The target is the toxin CcdB from an unclassified Xanthomonadales bacterium, with the sequence: MVIRRFDVYRNPEPRSTRSFPYLLVIQSELLDALPTVVVVPLVRTSMLGGRPAERLNPELIVDGEKVYMLTQQLGAVSIKSLTKYLSNLDAARDVITLALDFLFTGI

The starting antibody Fv, numbered sequentially along its heavy chain (HC) and light chain (LC), is: VH: EVQLVQSGAEVKKPGESLKISCKASGYTFRSYLIGWVRQMPGKGLEWMGIIYMDDGNTRYSPSFQGQVTISADKSISTAYLQWSSLKASDTAMYYCARGRGELTIFAYWGQGTLVTVSS VL: DIQMTQSPSSLSASVGDRVTITCQASQDVSFFLNWYQQKPGKAPKLLIYDAEILATGVPSRFSGSGSGTDFTLTISSLQPEDIATYYCQQDYDDNSVTFGQGTKVEIK

The predicted pose of the binder on its target:
């Protein structure tokens, strides 16, 4: 299985699936020898509890479904846990990259 | 626009072979699974199996394992359902359906292919 | 295999009525439960996925709820075009997809 940057997978953890239905891969596929991969939760509007911060938590469309990138809650998961591929968001790379830049640099 | 266009209705005799097709358009074919669903006359939906287009792996319902072959030709974005020897009990409507990626949430369906097997 | 049991098998209701269809899984399927509508002579159409999320273009009178083993599809105000058979389907198990037996909805 090859995990690509900006792939979206169904969240495999049952206890958090309602809160975070999807995981967005932000790690480069050039790092494919690592046993983990860095992901960002994608959340539905009802889980934000209000309006998102525009740059930090951009709106993304996953196979016709509106979600928000919860950039500040990024984390690592085992590559073996990512089995339910949904789509790839390379078309939104600029928006995703700006959110990551904002998280790490503030600009 | 996502479309699944199935091959036309078939009238066959028991013992004959058959291969029906499902041509996909409007999306990146290799990134999505295709499933096949049988509906016998007046009956409900029965999952037959799926094919993962990325690696060509198949999964079959236990009821259909060994009874049919699911395959694809990625070069023409087409999935297939095939019998080597039809039975009268194979008379049914057959649908192909595309998942949401590799999830078995069937968001798009073909129009169906009616297969009639009688002597 | 995960068995999906729908209730009722059929129902008749008047235009404007609230219609409720239930689906019970033989084991915990979390939120991985989808609903389909099949009008006579047509292919099935996805209505709801992940128990409660309306598919694109589905009217808001349709709603889904539940988790675990017990799920409900509700039509808040039945319309003539809602005459169909409704199926639940679990996608919890990677190797086994199962549909409920269907619920036929008719207008009185």
């Amino acid at each position: 299985m090859v995990i690509r940057r900006f792939d979206v997978y169904r969240n495999p953890e049952p206890r958090s699936t309602r809160s975070f239905p999807y995981l967005l891969v932000i790690q480069s596929e050039l790092l494919d020898a690592l046993p983990t991969v860095v992901v960002v939760p994608l959340v539905r509007t009802s889980m934000l509890g209000g309006r998102p911060a525009e740059r930090l938590n951009p709106e993304l469309i996953v196979d016709g479904e509106k979600v928000y990138m919860l950039t500040q809650q990024l984390g690592a998961v085992s590559i073996k846990s990512l089995t339910k591929y949904l789509s790839n968001l390379d078309a939104a790379r600029d928006v995703i990259t700006l959110a990551l830049d904002f998280l790490f640099t503030g600009i | 626009e996502v479309q699944l266009v199935q091959s036309g209705a078939e009238v066959k005799k028991p013992g004959e072979s058959l291969k029906i097709s499902c041509k996909a358009s409007g999306y990146t074919f290799r990134s999505y699974l295709i499933g096949w669903v049988r509906q016998m006359p007046g009956k409900g939906l029965e999952w037959m199996g799926i094919i993962y287009m990325d690696d060509g792996n198949t999964r079959y319902s236990p009821s259909f394992q060994g009874q049919v072959t699911i395959s694809a030709d990625k070069s023409i974005s087409t999935a297939y359902l095939q019998w080597s020897s039809l039975k009268a009990s194979d008379t049914a409507m057959y649908y192909c359906a595309r998942g949401r990626g590799e999830l078995t949430i069937f968001a798009y369906w073909g129009q169906g292919t009616l297969v009639t097997v009688s002597s | 295999d995960i068995q999906m049991t729908q209730s009722p098998s059929s129902l008749s209701a008047s235009v404007g009525d609230r219609v409720t269809i239930t689906c019970q899984a033989s084991q915990d399927v979390s939120f991985f439960l989808n609903w389909y509508q099949q009008k006579p002579g047509k292919a099935p159409k996805l209505l709801i996925y992940d128990a409660e999320i309306l598919a694109t273009g589905v009217p808001s009178r349709f709603s889904g709820s539940g988790s675990g083993t017990d799920f409900t599809l509700t039509i808040s105000s039945l319309q003539p075009e809602d005459i169909a058979t409704y199926y639940c389907q679990q996608d919890y198990d990677d190797n086994s997809v199962t549909f409920g037996q269907g619920t036929k909805v008719e207008i009185k």

All structures and outcomes here are computed, with each effect drawn from comparing predicted interfaces and none measured.

What does HC R100->K / LC I53->G do to the starting design?

Predicted affinity decreases sharply, and the mutant cannot be placed reliably. HC R100, in CDR-H3, forms salt bridges with target D63 and E65 and hydrogen bonds to target Y22 and the V62 backbone, while LC I53 rests against target R44. Lysine keeps the charge but has less hydrogen-bonding reach, and glycine removes a side chain. Either could be responsible. The starting design remains the incumbent, the best so far.

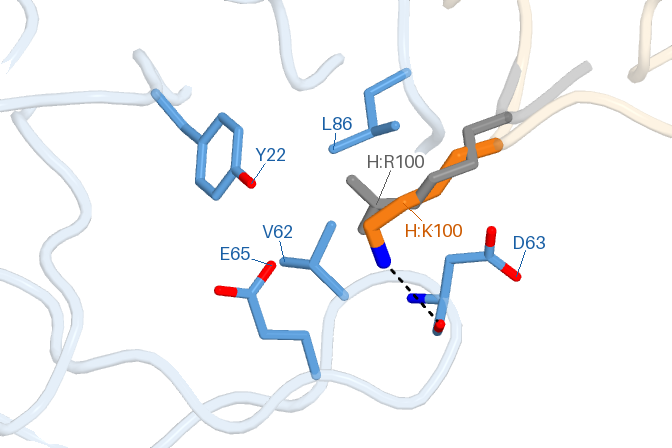
HC R100->K near target Y22, D63 and E65, with the old side chain gray, the new one orange and target residues blue. Dashes in these pictures mark polar contacts in a single prediction; the text counts only contacts that most of the models share.

How does LC D94->Q fare?

It brings a large decrease in predicted affinity. LC D94, in CDR-L3, forms a salt bridge with target K84. Glutamine still lies against that lysine but is neutral, and a new contact between LC D50 and target R44 does not compensate. The charge pairing appears to matter more than simple contact.

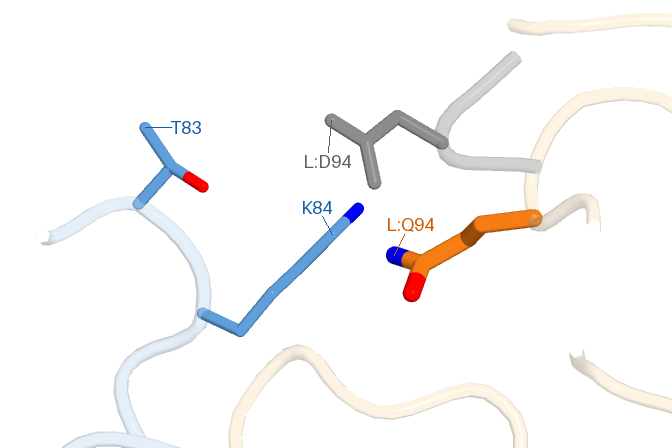
LC D94->Q beside target T83 and K84.

What happens with LC F31->W / LC D94->Y?

Predicted affinity falls steeply, with no dependable binding mode. In the incumbent, LC F31 of CDR-L1 leans on target R18. Tryptophan enlarges that ring, while tyrosine removes the charge facing target K84. Losing that charge again could explain the result, though the tryptophan may contribute.

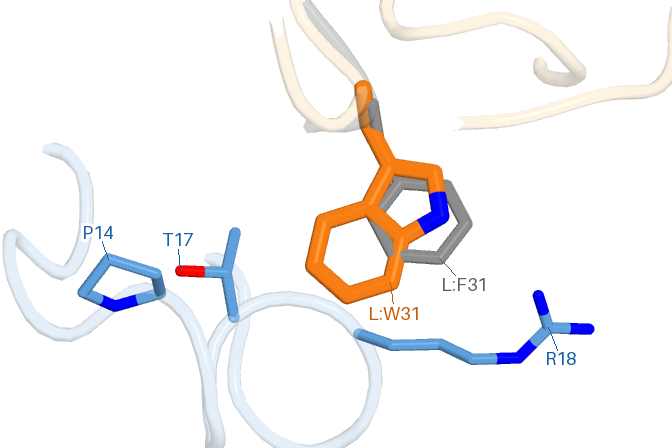
LC F31->W, overlaid on the earlier design's pose, with target P14, T17 and R18.

Where does HC L103->F / LC E52->L leave the design?

Predicted affinity is much lower, and the modelled arrangement is uncertain. HC L103 of CDR-H3 nestles among target R10, K84 and L86, where a rigid ring may fit poorly. LC E52 of CDR-L2 makes a salt bridge with target R18, which leucine cannot do. The two effects cannot be separated.

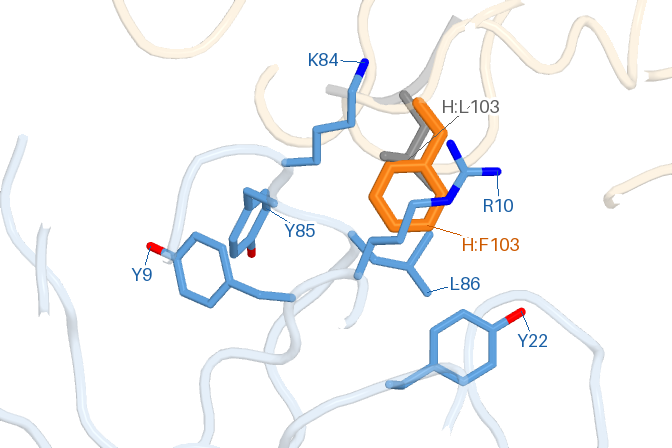
HC L103->F among target R10, K84, Y85 and L86.

What is the effect of LC Y49->N / LC E52->G?

A large decrease in predicted affinity follows, again without a trustworthy pose. The framework residue LC Y49 lies against target E65 and hydrogen-bonds to it, and asparagine is probably too short to do both. Glycine also gives up the salt bridge from LC E52 to target R18, so neither edit can be singled out.

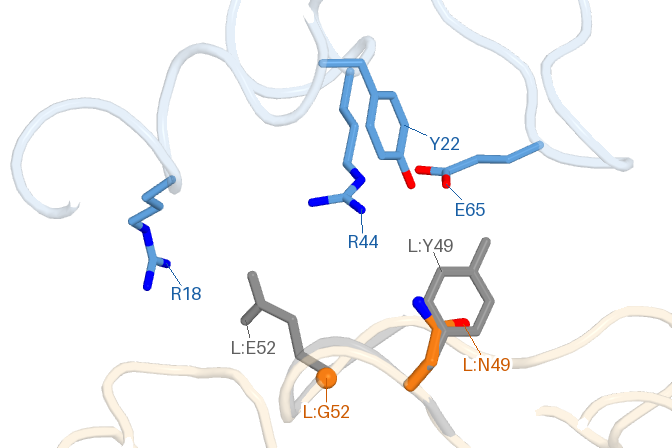
LC Y49->N / LC E52->G, overlaid on the earlier design's pose, with target R18, Y22, R44 and E65.

How does HC G101->K / LC F32->Y compare with the incumbent?

Predicted affinity drops heavily, and the complex is not modelled with confidence. HC G101 only grazes target Y85 and L86, but lysine may crowd them or alter the shape of CDR-H3. LC F32 sits against target R10 and T17, where an added hydroxyl would need room and a partner. Both explanations remain tentative.

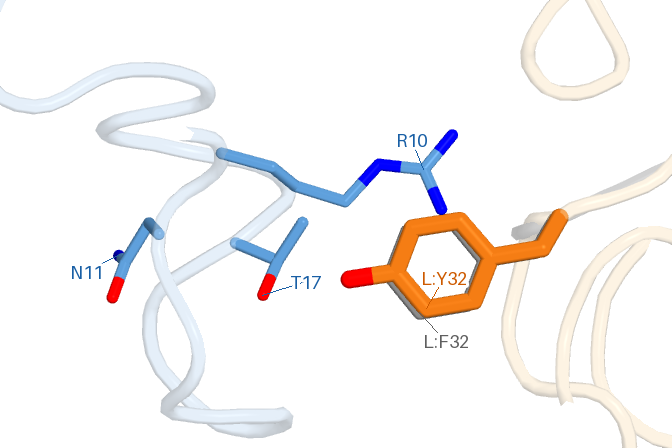
LC F32->Y, overlaid on the earlier design's pose, with target R10, N11 and T17.

What comes of HC S31->G?

Predicted affinity increases, and this mutant becomes the incumbent. The CDR-H1 serine only brushes target Y85, and glycine just brushes target M1 and Y85. The bigger change is next door, where HC R30 gains a salt bridge with target D7 and settles against target R4 despite their like charges. Glycine plausibly lets the loop adjust to allow this. The gain comes even though HC R100 loses its hydrogen bond to the target V62 backbone.

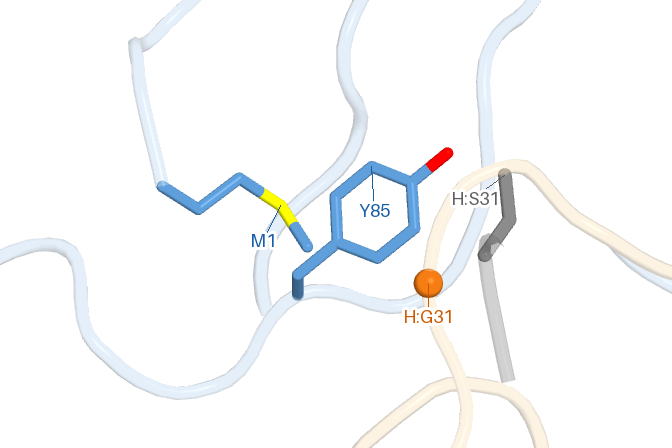
HC S31->G beside target M1 and Y85.

How does the design respond to HC R30->I?

Predicted affinity decreases greatly. In the incumbent, HC R30 lies along target M1, R4 and Y85, hydrogen-bonds to the target V2 backbone and pairs with target D7. Isoleucine only skims target Y85 and L86. A short, branched hydrocarbon seems to lack the reach and polar tip this site favors.

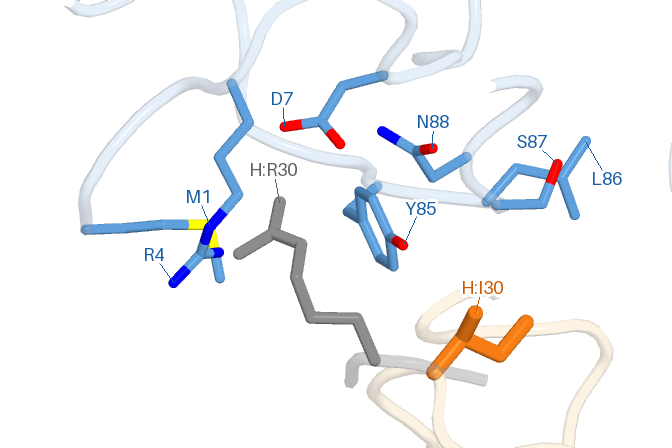
HC R30->I with target M1, R4, D7 and Y85.

What about HC R30->L / LC I53->Y?

This mutant is far weaker in predicted affinity and has no reliable placement. Like isoleucine, leucine cannot reproduce the arginine's polar links to target V2 and D7, which may be enough to explain the decrease. The effect of a larger ring at LC 53, in CDR-L2 beside target R44, stays unresolved.

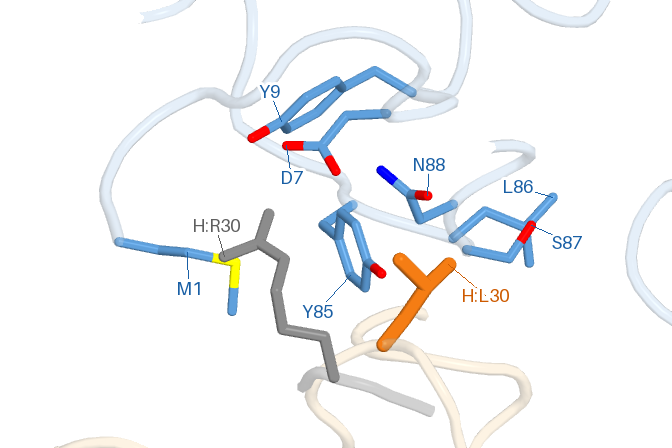
HC R30->L, overlaid on the earlier design's pose, with target M1, D7 and Y85.

What does HC R30->D do?

Predicted affinity decreases, though less severely than with isoleucine. Aspartate makes only glancing contact with target R4, Y85 and N88, and the links to target V2 and D7 are gone. HC R100 recovers its bond to the target V62 backbone, but this is not enough. Removing the repulsion with target R4 may soften the loss, yet arginine remains the preferred residue.

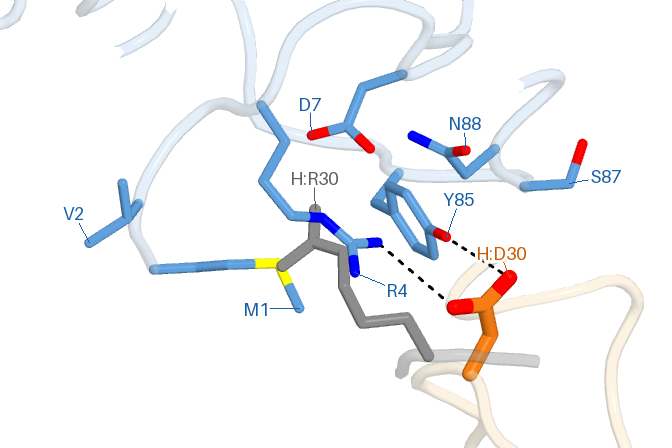
HC R30->D with target V2, R4, D7 and Y85.

What results from HC E102->N / LC F31->T?

The pair increases predicted affinity and is carried forward. HC N102 keeps the backbone-to-backbone hydrogen bond with target Y85, though it no longer lies snugly against that residue. LC T31 touches target R18 as phenylalanine did. Neither the acid nor the ring appears essential, but the contacts do not explain the gain or show which edit supplies it.

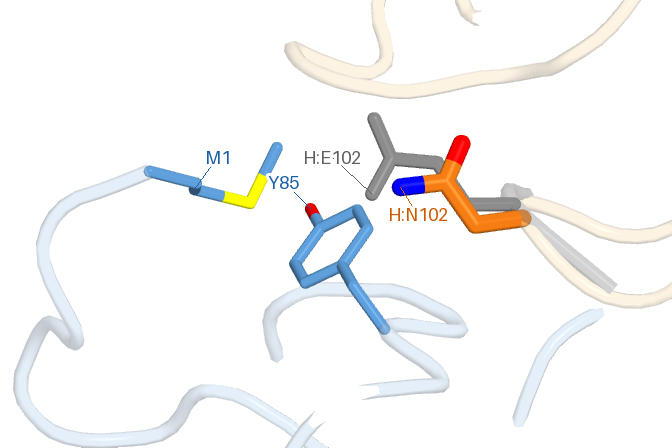
HC E102->N beside target M1 and Y85.

How does HC F29->S / HC D54->H perform?

Predicted affinity increases, making this the new incumbent. At HC 29 in CDR-H1, phenylalanine's contact with target S87 gives way to serine's faint contact with target Y85. At HC 54 in CDR-H2, histidine meets target M1 as aspartate did, and its ring may suit methionine better. HC N102 also closes up against target Y85. A subtle reseating of the loops is plausible, but credit cannot go to either edit alone.

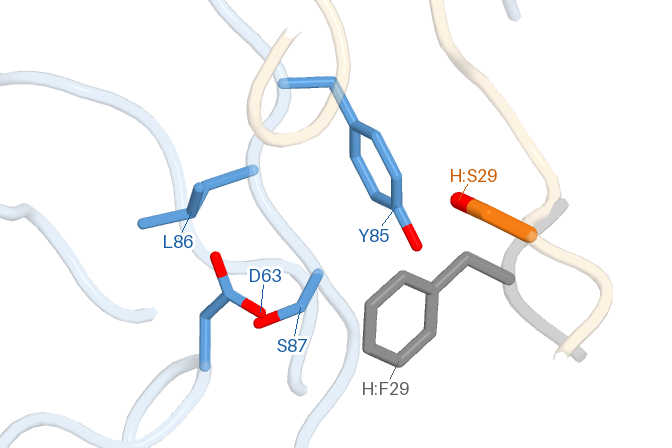
HC F29->S with target Y85, L86 and S87.

What follows from HC R100->Q?

There is a clear decrease in predicted affinity. The incumbent's arginine bridges target D63 and E65, hydrogen-bonds to target Y22 and rests on target L86. Glutamine is only loosely in touch with target D63, Y85 and L86. Polarity alone apparently cannot replace a long, positive side chain in this acidic patch.

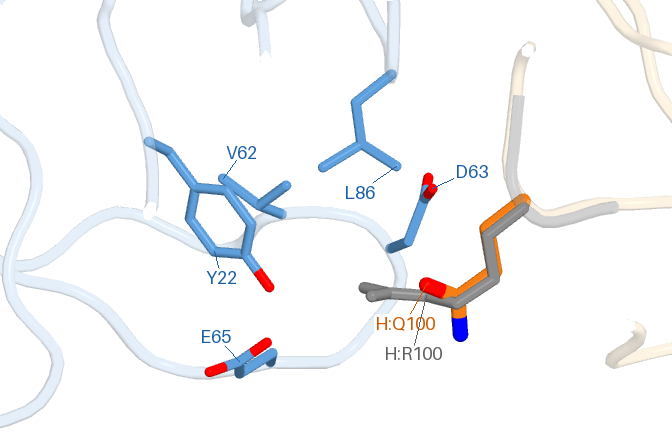
HC R100->Q with target Y22, D63, E65 and L86.

And what of HC R100->W?

Predicted affinity decreases by a wide margin. Tryptophan presses against target D63 but makes neither the salt bridges nor the bond to target Y22, and HC N102 loses its close fit with target Y85. Bulk may disturb the loop on top of the lost charge, which would explain why this mutant fares worse than glutamine.

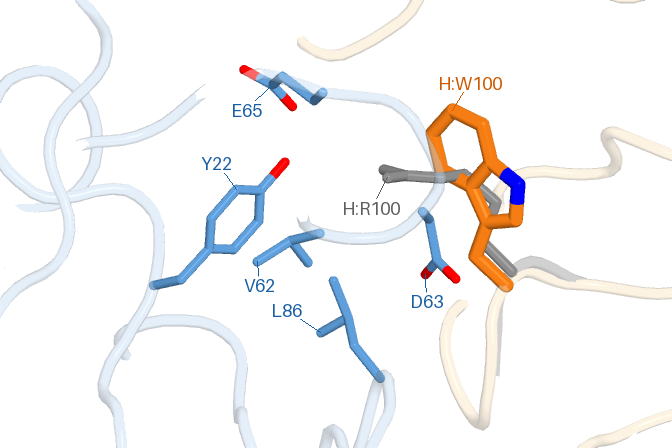
HC R100->W with target Y22, D63, E65 and L86.

How does HC L103->A / LC D50->N turn out?

Predicted affinity is far below the incumbent's. Alanine scarcely reaches target R10, K84 and L86, which leucine fits against. LC N50, in CDR-L2, trades aspartate's salt bridges with target R10 and R44 for a hydrogen bond to target Y22. HC R100 also loses hold of target Y22 and L86, and LC Y49 loosens against target E65. The disruption spreads beyond the edited sites, though each edit's share is unknown.

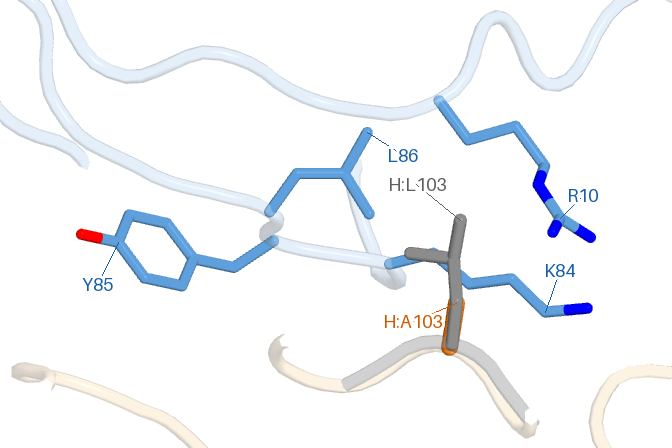
HC L103->A among target R10, K84, Y85 and L86.

What changes with HC R100->F / HC N102->W?

A steep decrease in predicted affinity leaves the pose in doubt. Phenylalanine offers no charge to target D63 and E65, consistent with the glutamine and tryptophan results at HC 100. Tryptophan at HC 102 might also disturb the backbone pairing with target Y85, but this mutant cannot establish that.

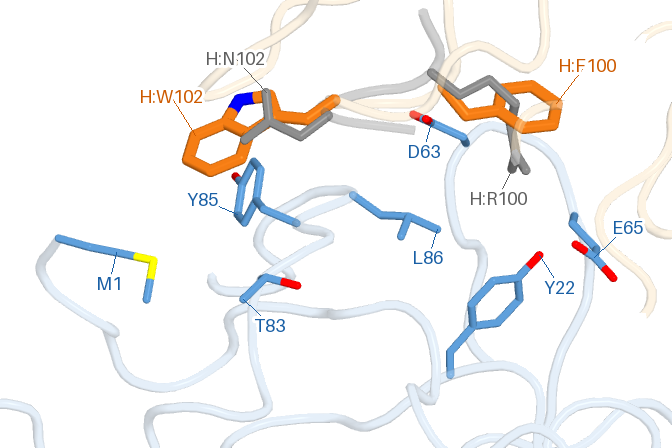
HC R100->F / HC N102->W with target Y22, D63, E65 and Y85.

What does HC G101->L / HC I105->H do to the incumbent?

It greatly decreases predicted affinity, and no convincing complex emerges. Both original CDR-H3 residues make only slight contact, HC G101 with target Y85 and L86 and HC I105 with target R10, so lost contacts explain little. Both mutants that replace HC G101 fare badly, suggesting a need for its small size or flexibility, but each carries a second edit.

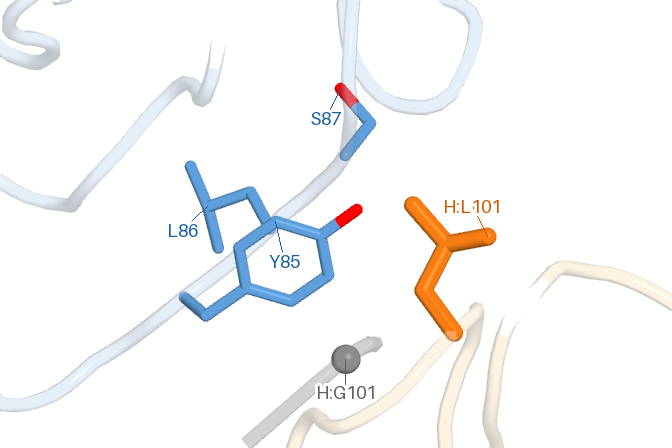
HC G101->L near target Y85, L86 and S87.

The best design overall carries HC F29->S / HC S31->G / HC D54->H / HC E102->N / LC F31->T, and its predicted affinity is far above that of the start. Its interface is modelled with confidence, and target R18 now hydrogen-bonds to the framework residue LC S67.

Its sequence is: VH: EVQLVQSGAEVKKPGESLKISCKASGYTSRGYLIGWVRQMPGKGLEWMGIIYMHDGNTRYSPSFQGQVTISADKSISTAYLQWSSLKASDTAMYYCARGRGNLTIFAYWGQGTLVTVSS VL: DIQMTQSPSSLSASVGDRVTITCQASQDVSTFLNWYQQKPGKAPKLLIYDAEILATGVPSRFSGSGSGTDFTLTISSLQPEDIATYYCQQDYDDNSVTFGQGTKVEIK

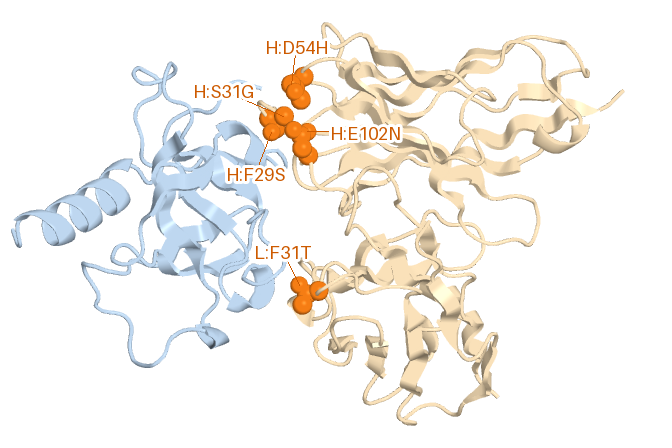
The whole final complex, with the target pale blue, the binder pale orange and side chains that differ from the start as orange spheres.

For this target, the predictions favor charges matched to each patch. Single edits support arginine at HC 100 for target D63, E65 and Y22, arginine at HC 30 for target D7 and the V2 backbone, and aspartate at LC 94 for target K84. Glycine at HC 31 helps, probably by letting its neighbor engage.

Other preferences rest on paired edits or modelled contacts and are less certain. Aspartates at LC 50 and LC 91 answer target R10, with LC D50 also reaching target R44. Leucine at HC 103 fits among target R10, K84 and L86, and the HC 102 backbone pairs with target Y85. LC F32, LC Y49 and LC I53 lie against target R10, E65 and R44 respectively, while HC H54 meets target M1.

The predictions argue against neutralizing the key charges, swapping either arginine for a hydrophobic side chain and, more tentatively, enlarging HC G101 or resizing HC L103. They favor modest adjustments around those positions that leave the main salt bridges in place.